Q: Which surface does this 90-residue minibinder cover? Its target is a CMP/dCMP-type deaminase domain-containing protein from a Berkelbacteria bacterium.

Target: MNVLHGAKGMKAERYFREAAELARHATCLRGRGGSVIVSNSTIIGRGYNSPPANLESNRTCLNEYPGTEKPRFDRTCCVHAEWRAILDAVAHHPDQLAGSRIYYVRINDRGEIEHAGQPYCTACSRLALEAGIAEFALWHERGMTAYDTAEYDRLSYAFFLTR

Starting binder: NEELEKRLAELIAEKEKIFDQSLPLYRKMKKAYIAGKAYEKEGSEDALRKAAEKEAEGQRADAQHDEKYGQWRVVDAQIDDVREQIRAAN

This is the structural model for those sequences.
Amino acid sequence: MNVLHGAKGMKAERYFREAAELARHATCLRGRGGSVIVSNSTIIGRGYNSPPANLESNRTCLNEYPGTEKPRFDRTCCVHAEWRAILDAVAHHPDQLAGSRIYYVRINDRGEIEHAGQPYCTACSRLALEAGIAEFALWHERGMTAYDTAEYDRLSYAFFLTR
Amino acid sequence: NEELEKRLAELIAEKEKIFDQSLPLYRKMKKAYIAGKAYEKEGSEDALRKAAEKEAEGQRADAQHDEKYGQWRVVDAQIDDVREQIRAAN
């Protein structure tokens, strides 16, 4: 992984802020996230988390479930911002996904960027690997950080081993 | 170019104004949908009537929030165009 400094940091900050602007349109009731995919200084995919197809009739995060049948994040219905960004890029810029970088942020209730915790979403890491995305970027408290996608996947799995 | 940079700043301010207008709509939508589901769970005839009212409130706020997204997309496209022009001028 590489902490992004100087001109690389300023460029990355712009893309994180683009992702945060997308997150402001999310309708997730638990937490809002946004994602952009960048290739050759061009955004090739955009996404924010909301019910499938942005249809309220597909919302399941308020449904009752008996006991603790599944982890909450995969039972809340919302399509991940990363998944939507990848689908968007596949649909409109499929030849540019290889070698690209995906950015992801969450926003607080004021619409401000929250610092990311450790990588943990293996669904997102596996899909990014499948799409040929080279790097996965998060904005940690210690700084904006780009991970090799394979490293991001390993760290996402390791999150559950240390819990 | 100074004129292009001024226009970019104006468009960025317009996006922030749209976000300021959209945030209370999101909060209203969220509150209404959660209350509606709580009334559905209660299940009395009066509670089911209140659930329908809250669902309608949520849908109206949701539609207004989506209108702000449409406005944001127009401004965002204008920003992209101005940034392209700045890049071409330098």

A: Two binder helices lie across the target helix bearing Glu18, Glu21, Arg24 and His25, and extend over neighboring loops. All structures and outcomes here come from computation, not from experiment.

Q: The first candidate is H65M, in helix 2, where the binder's histidine rests on target His25. Is it an upgrade?

A: No, a predicted downgrade, so the starting design remains the incumbent. The binder cannot be placed reliably, which leaves the cause unclear.

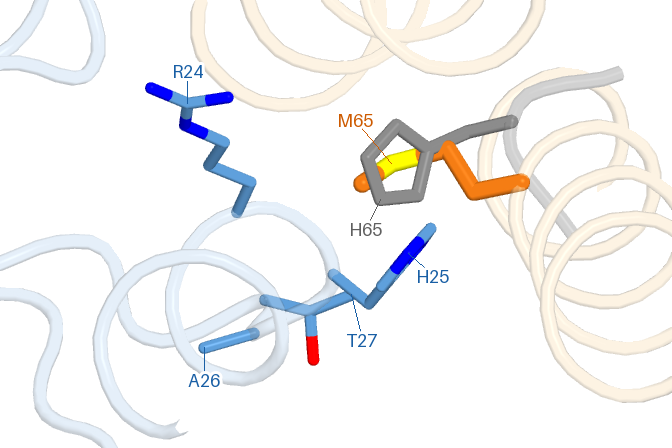
H65M near target Arg24, His25 and Thr27, with the old side chain gray, the new one orange and target residues blue. Here and below, any dashes link polar atoms that lie close in one sampled model; the discussion ignores those that don't recur across predictions.

Q: In helix 1, binder Phe19 lies against target Glu21 and Arg24. Does F19A compromise recognition?

A: No, predicted recognition improves greatly, and the mutation is kept. Alanine still touches Glu21, while binder Asp20 and Ser22 gain polar contacts with target Arg24, and binder Lys15 pairs with target Glu18. Removing the bulky ring probably lets the helix settle closer.

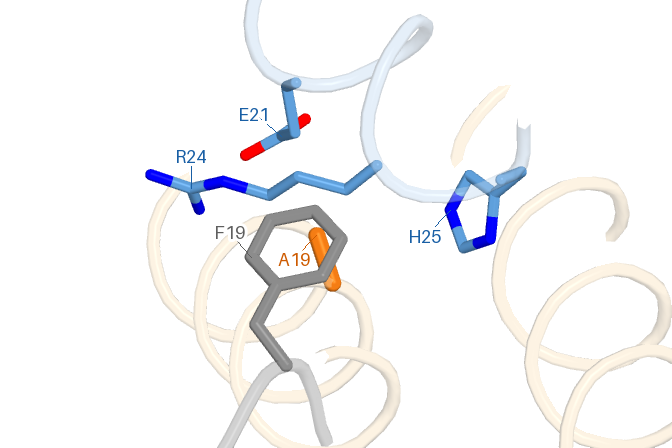
F19A beside target Glu21, Arg24 and His25.

Q: Binder Tyr26, in helix 1, touches target Thr27 and Arg32 and hydrogen-bonds to the Cys28 backbone. Binder Arg83, in helix 2, sits near the like-charged target Arg14. Does Y26L+R83K bring stronger binding than the incumbent's?

A: No, predicted binding weakens sharply, and no dependable complex emerges. Losing tyrosine's ring and hydroxyl may be responsible, but the two mutations are not separated.

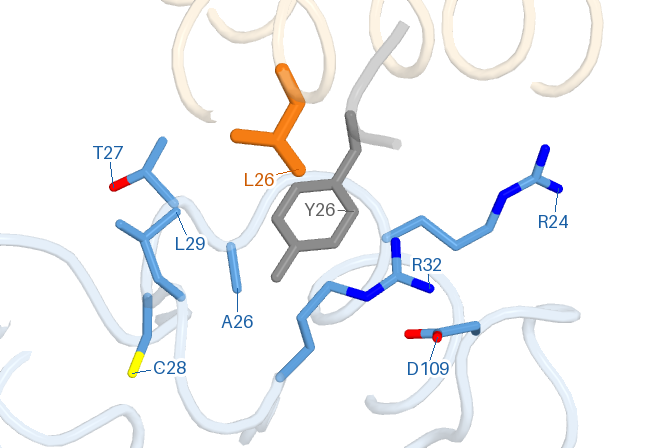
Y26L among target Thr27, Cys28, Leu29 and Arg32.

Q: Binder Lys15, in helix 1, forms salt bridges with target Glu18 and Glu21. Is K15R worth pursuing?

A: Yes, it is predicted to bind better and becomes the incumbent. Arginine keeps both bridges and also packs against Glu21, while binder Arg83 pairs with Glu18. The broad guanidinium group probably suits two neighboring carboxylates.

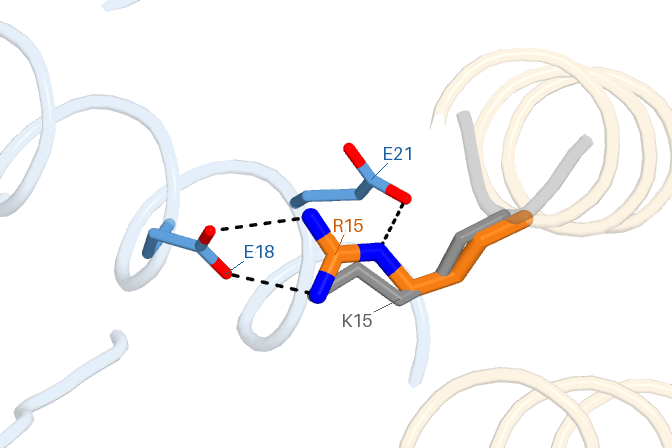
K15R facing target Glu18 and Glu21.

Q: Binder Trp72, in helix 2, covers target Glu21, Leu22 and His25 and hydrogen-bonds to Glu21. Does W72L make a better binder?

A: No, a far worse one in the prediction, with no trustworthy placement. Leucine cannot supply that hydrogen bond and probably covers too little surface.

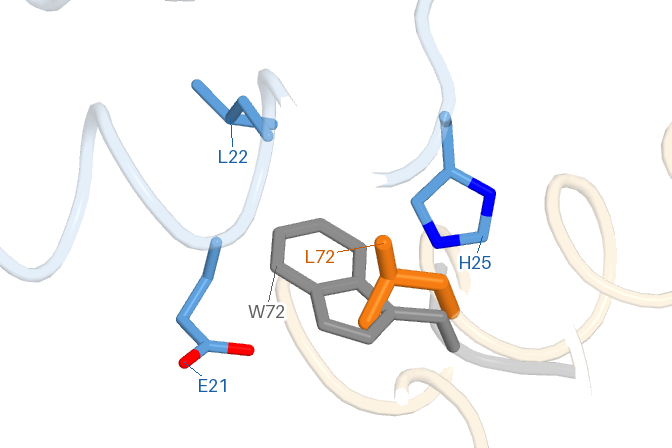
W72L with target Glu21, Leu22 and His25.

Q: Binder Leu23, in helix 1, touches target Arg24, Arg110 and Gly111, and binder Arg83 now bridges to target Glu18. Is L23Q+R83M a poorer binder than the incumbent?

A: Yes, it is predicted to be poorer. Glutamine hydrogen-bonds to target Arg32 and the Arg24 backbone but leaves the Arg110 loop, and methionine finds no lasting partner. Binder Arg15 also loses target Glu21. These losses apparently outweigh the new bonds, though neither mutation can be singled out.

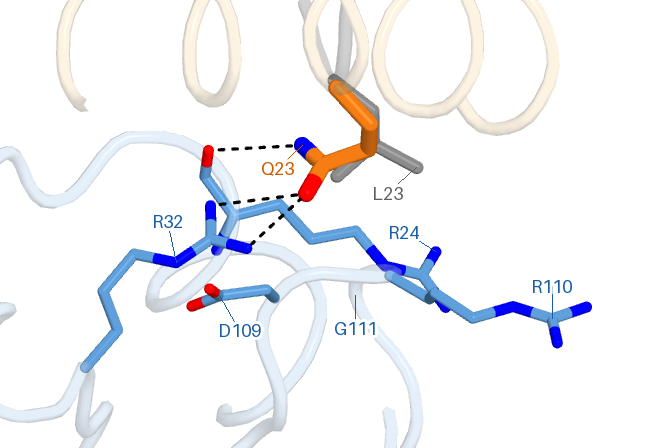
L23Q amid target Arg24, Arg32, Arg110 and Gly111.

Q: Binder Arg27, in helix 1, hydrogen-bonds to the backbone of target Asp109. Binder Asp76, in helix 2, pairs with target Arg46 near Glu18. Is R27A+D76P an upgrade?

A: No, a large predicted downgrade. Alanine makes no persistent contact, and proline touches Arg46 without a salt bridge. Either lost interaction could matter, and proline may also distort the helix.

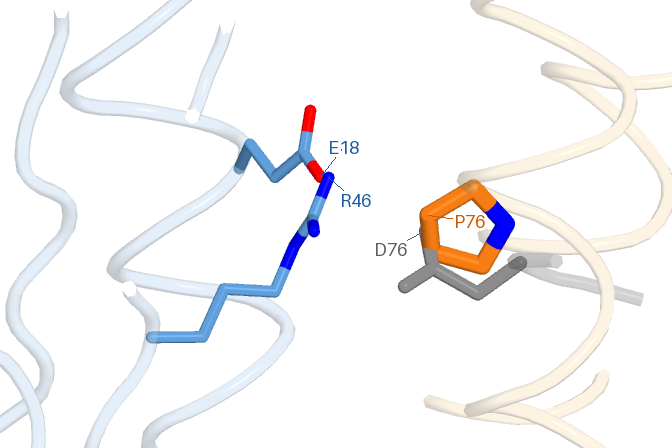
D76P near target Glu18 and Arg46.

Q: R83E reverses the binder charge that lies near target Arg14 and pairs with Glu18. Does it compromise recognition?

A: Yes, predicted recognition suffers. The glutamate gives up Glu18 without gaining a steady hold on Arg14, suggesting that the existing bridge is worth the nearby repulsion.

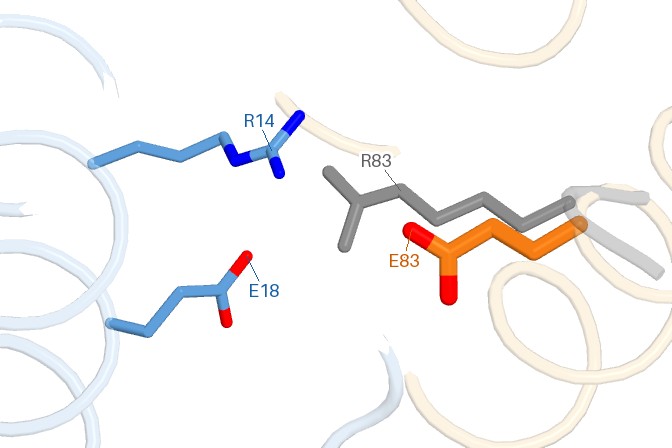
R83E with target Arg14 and Glu18.

Q: Binder Arg87, in helix 2, only grazes target Ser41 and Thr42. Does R87M strengthen binding?

A: No, computed binding is much weaker. Methionine just brushes Thr42, so local contacts hardly explain the drop. Farther away, binder Arg15 and Glu16 lose contacts with target Glu21, perhaps reflecting a shift in docking.

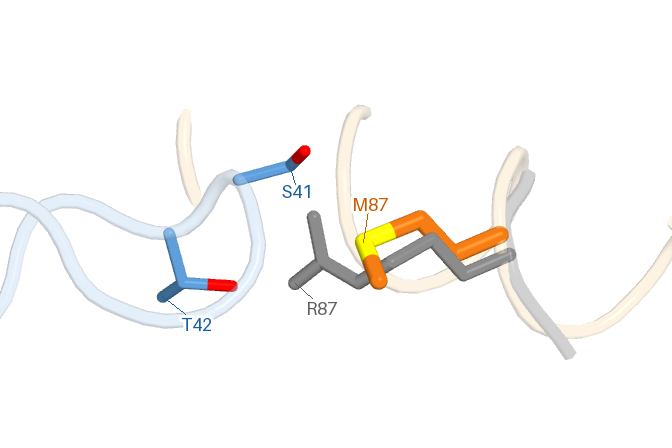
R87M near target Ser41 and Thr42.

Q: In the incumbent, binder His65 touches target His25 and hydrogen-bonds to the Arg24 backbone. Is H65M worth pursuing in this setting?

A: Yes, it is expected to bind better and is carried forward. Methionine spans target His25 and Thr27. Binder Ser22 switches its hydrogen bond from target Arg24 to His25, and binder Tyr33 gains one to target Glu56. Since this mutation hurts the starting design, F19A, K15R or both probably create a fit that suits its flexible side chain.

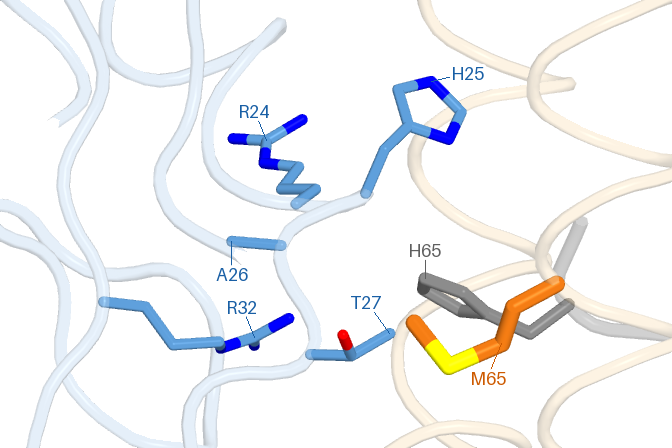
H65M alongside target Arg24, His25, Thr27 and Arg32.

Q: Binder Arg15 bridges target Glu18 and Glu21 and leans on the latter. Does reverting it with R15K make a better binder?

A: No, a much worse one by prediction, with no reliable docking. That supports a preference for arginine, although the contacts do not explain so large a drop, since earlier designs dock with lysine.

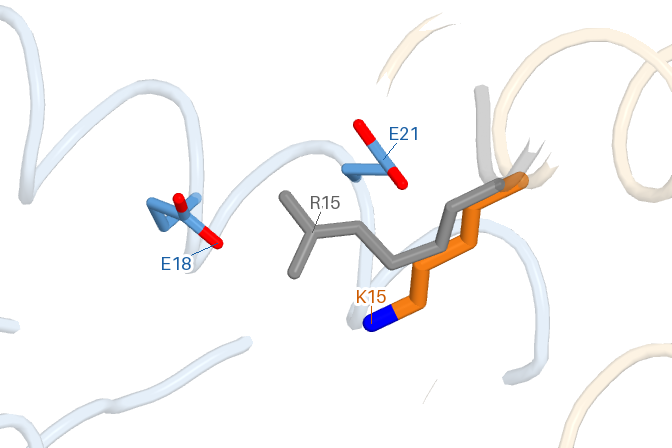
R15K laid onto the earlier design's pose, with target Glu18 and Glu21.

Q: Binder Asp20, in helix 1, forms a salt bridge with target Arg24. Is the D20E candidate a poorer binder?

A: Yes, it is predicted to be far poorer. Glutamate holds no steady contact, binder Ala19 loses target Arg24, and binder Leu23 leaves target Arg110 and Gly111. The charge is unchanged, so the extra length probably fits badly.

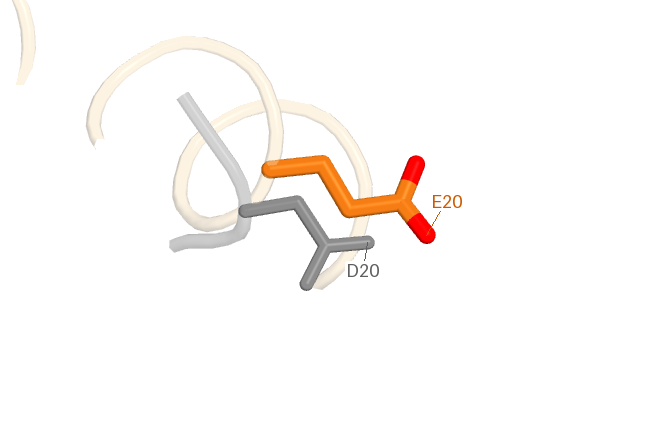
D20E with the old binder laid onto the new pose and no target residue close enough to draw.

Q: Binder Lys30, in helix 1, touches target Leu29 and pairs with Asp109. Binder Tyr69, in helix 2, rests on target His25 and Tyr48. Is K30L+Y69F an upgrade?

A: No, a steep downgrade in predicted binding. Both replacements keep their packing partners, but the Asp109 bridge disappears. That is a plausible cause, though the missing tyrosine hydroxyl could contribute.

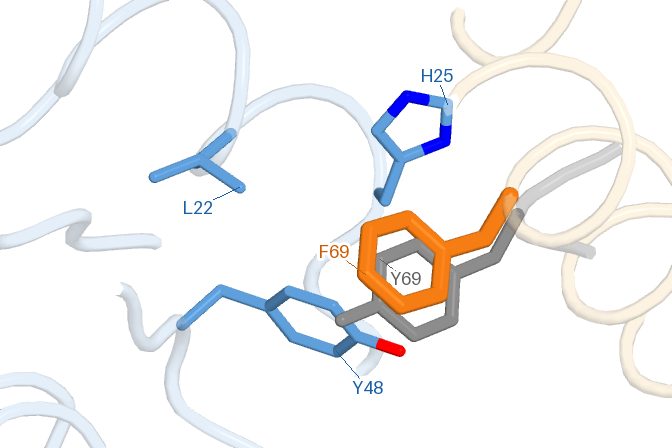
Y69F beside target Leu22, His25 and Tyr48.

Q: R15L+A19P replaces the binder arginine bridging target Glu18 and Glu21, and the alanine touching target Glu21 and Arg24. Is recognition compromised?

A: Yes, severely in the prediction, and the binder's position is uncertain. Leucine cannot form salt bridges and proline tends to disrupt helices, so either could be responsible.

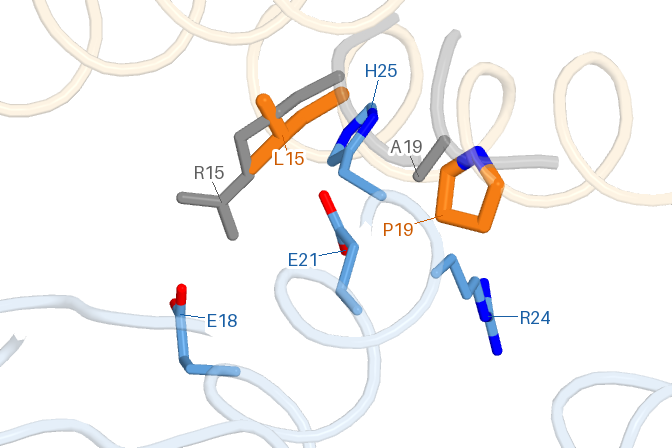
R15L+A19P laid onto the earlier design's pose, with target Glu18, Glu21, Arg24 and His25.

Q: Binder Asp20 pairs with target Arg24, while binder Asp62, in helix 2, sits near the similarly negative target Glu56. Does D20N+D62A bring stronger binding?

A: Yes, stronger binding is predicted, making this the incumbent. Asparagine holds Arg24 through a hydrogen bond, and alanine packs against Glu56. Relief of charge repulsion is a reasonable explanation, but neither mutation is assessed alone.

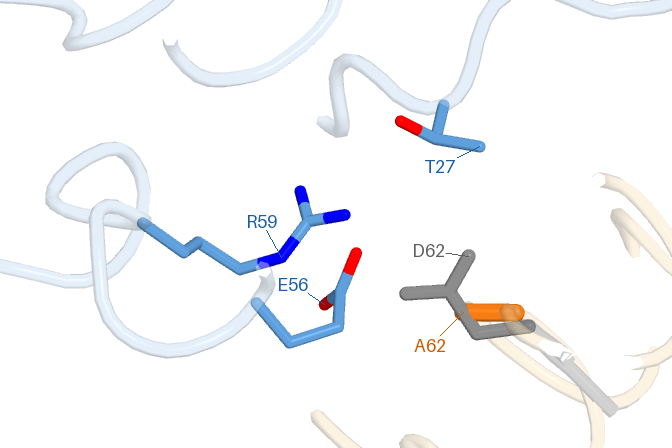
D62A near target Thr27, Glu56 and Arg59.

Q: Binder Arg15 still engages target Glu18 and Glu21, and binder Ala19 touches target Glu21 and Arg24. Is R15K+A19M worth pursuing?

A: No, it is expected to bind far worse. Lysine bridges only Glu21, methionine lies on target Arg24 and His25, and binder Glu16 loses its hold on Glu21 and Arg24. Renewed bulk may displace the helix, but R15K is damaging by itself, so methionine's share is unknown.

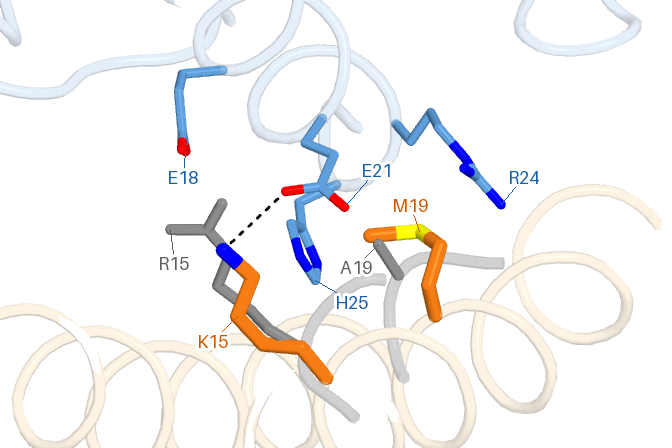
R15K+A19M with target Glu18, Glu21, Arg24 and His25.

Q: Binder Tyr26 contacts target Thr27, Cys28 and Arg32, whereas binder Asp66, in helix 2, scarcely reaches target Asn54. Does Y26E+D66Y make a better binder?

A: No, predicted binding is about the same, and the incumbent stays. Glutamate forms a salt bridge with Arg32 but gives up Thr27 and Cys28. The new tyrosine packs against target Thr27, Asn54 and Glu56, hydrogen-bonding to Thr27 and Glu56. Gains and losses may cancel.

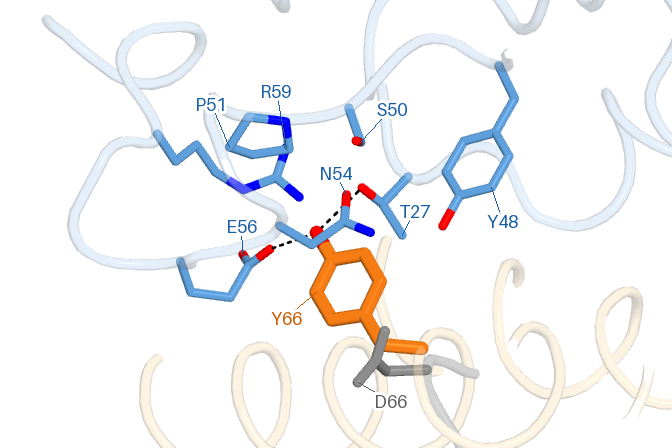
D66Y among target Thr27, Tyr48, Asn54 and Glu56.

Q: Which design is best overall?

A: The one carrying K15R+F19A+D20N+D62A+H65M, which has a confidently modelled interface and is predicted to bind far better than the start: NEELEKRLAELIAEREKIANQSLPLYRKMKKAYIAGKAYEKEGSEDALRKAAEKEAEGQRAAAQMDEKYGQWRVVDAQIDDVREQIRAAN

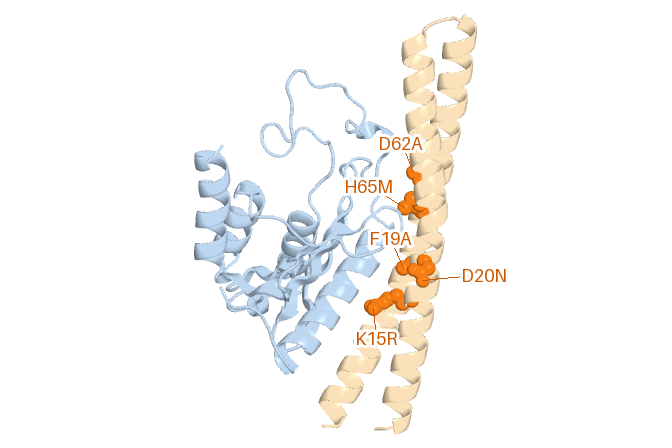
The final complex, with the target pale blue, the binder pale orange and side chains that differ from the start as orange spheres.

Q: What does this target want from a binder?

A: At the target helix, the predictions favor arginine at binder positions 15 and 83 to meet its glutamates, a small side chain at 19, and tryptophan at 72 over target Glu21, Leu22 and His25. Binder position 20 suits a short polar residue, aspartate or asparagine, facing target Arg24. Methionine at binder position 65 helps with Arg15 and Ala19 in place, but not in the starting design.

Toward the target's loops, the evidence comes from paired mutations and is less certain. It favors binder Leu23 by target Arg110, binder Lys30 opposite target Asp109, and a small neutral residue at binder position 62 beside target Glu56. Binder Tyr26 also fits, though glutamate there with tyrosine at 66 does about as well.

In the binder, the predictions argue against a bulky ring at 19, glutamate at 20 or 83, and probably proline within either helix. They also favor keeping Arg87 over methionine, even though it makes little direct contact with the target.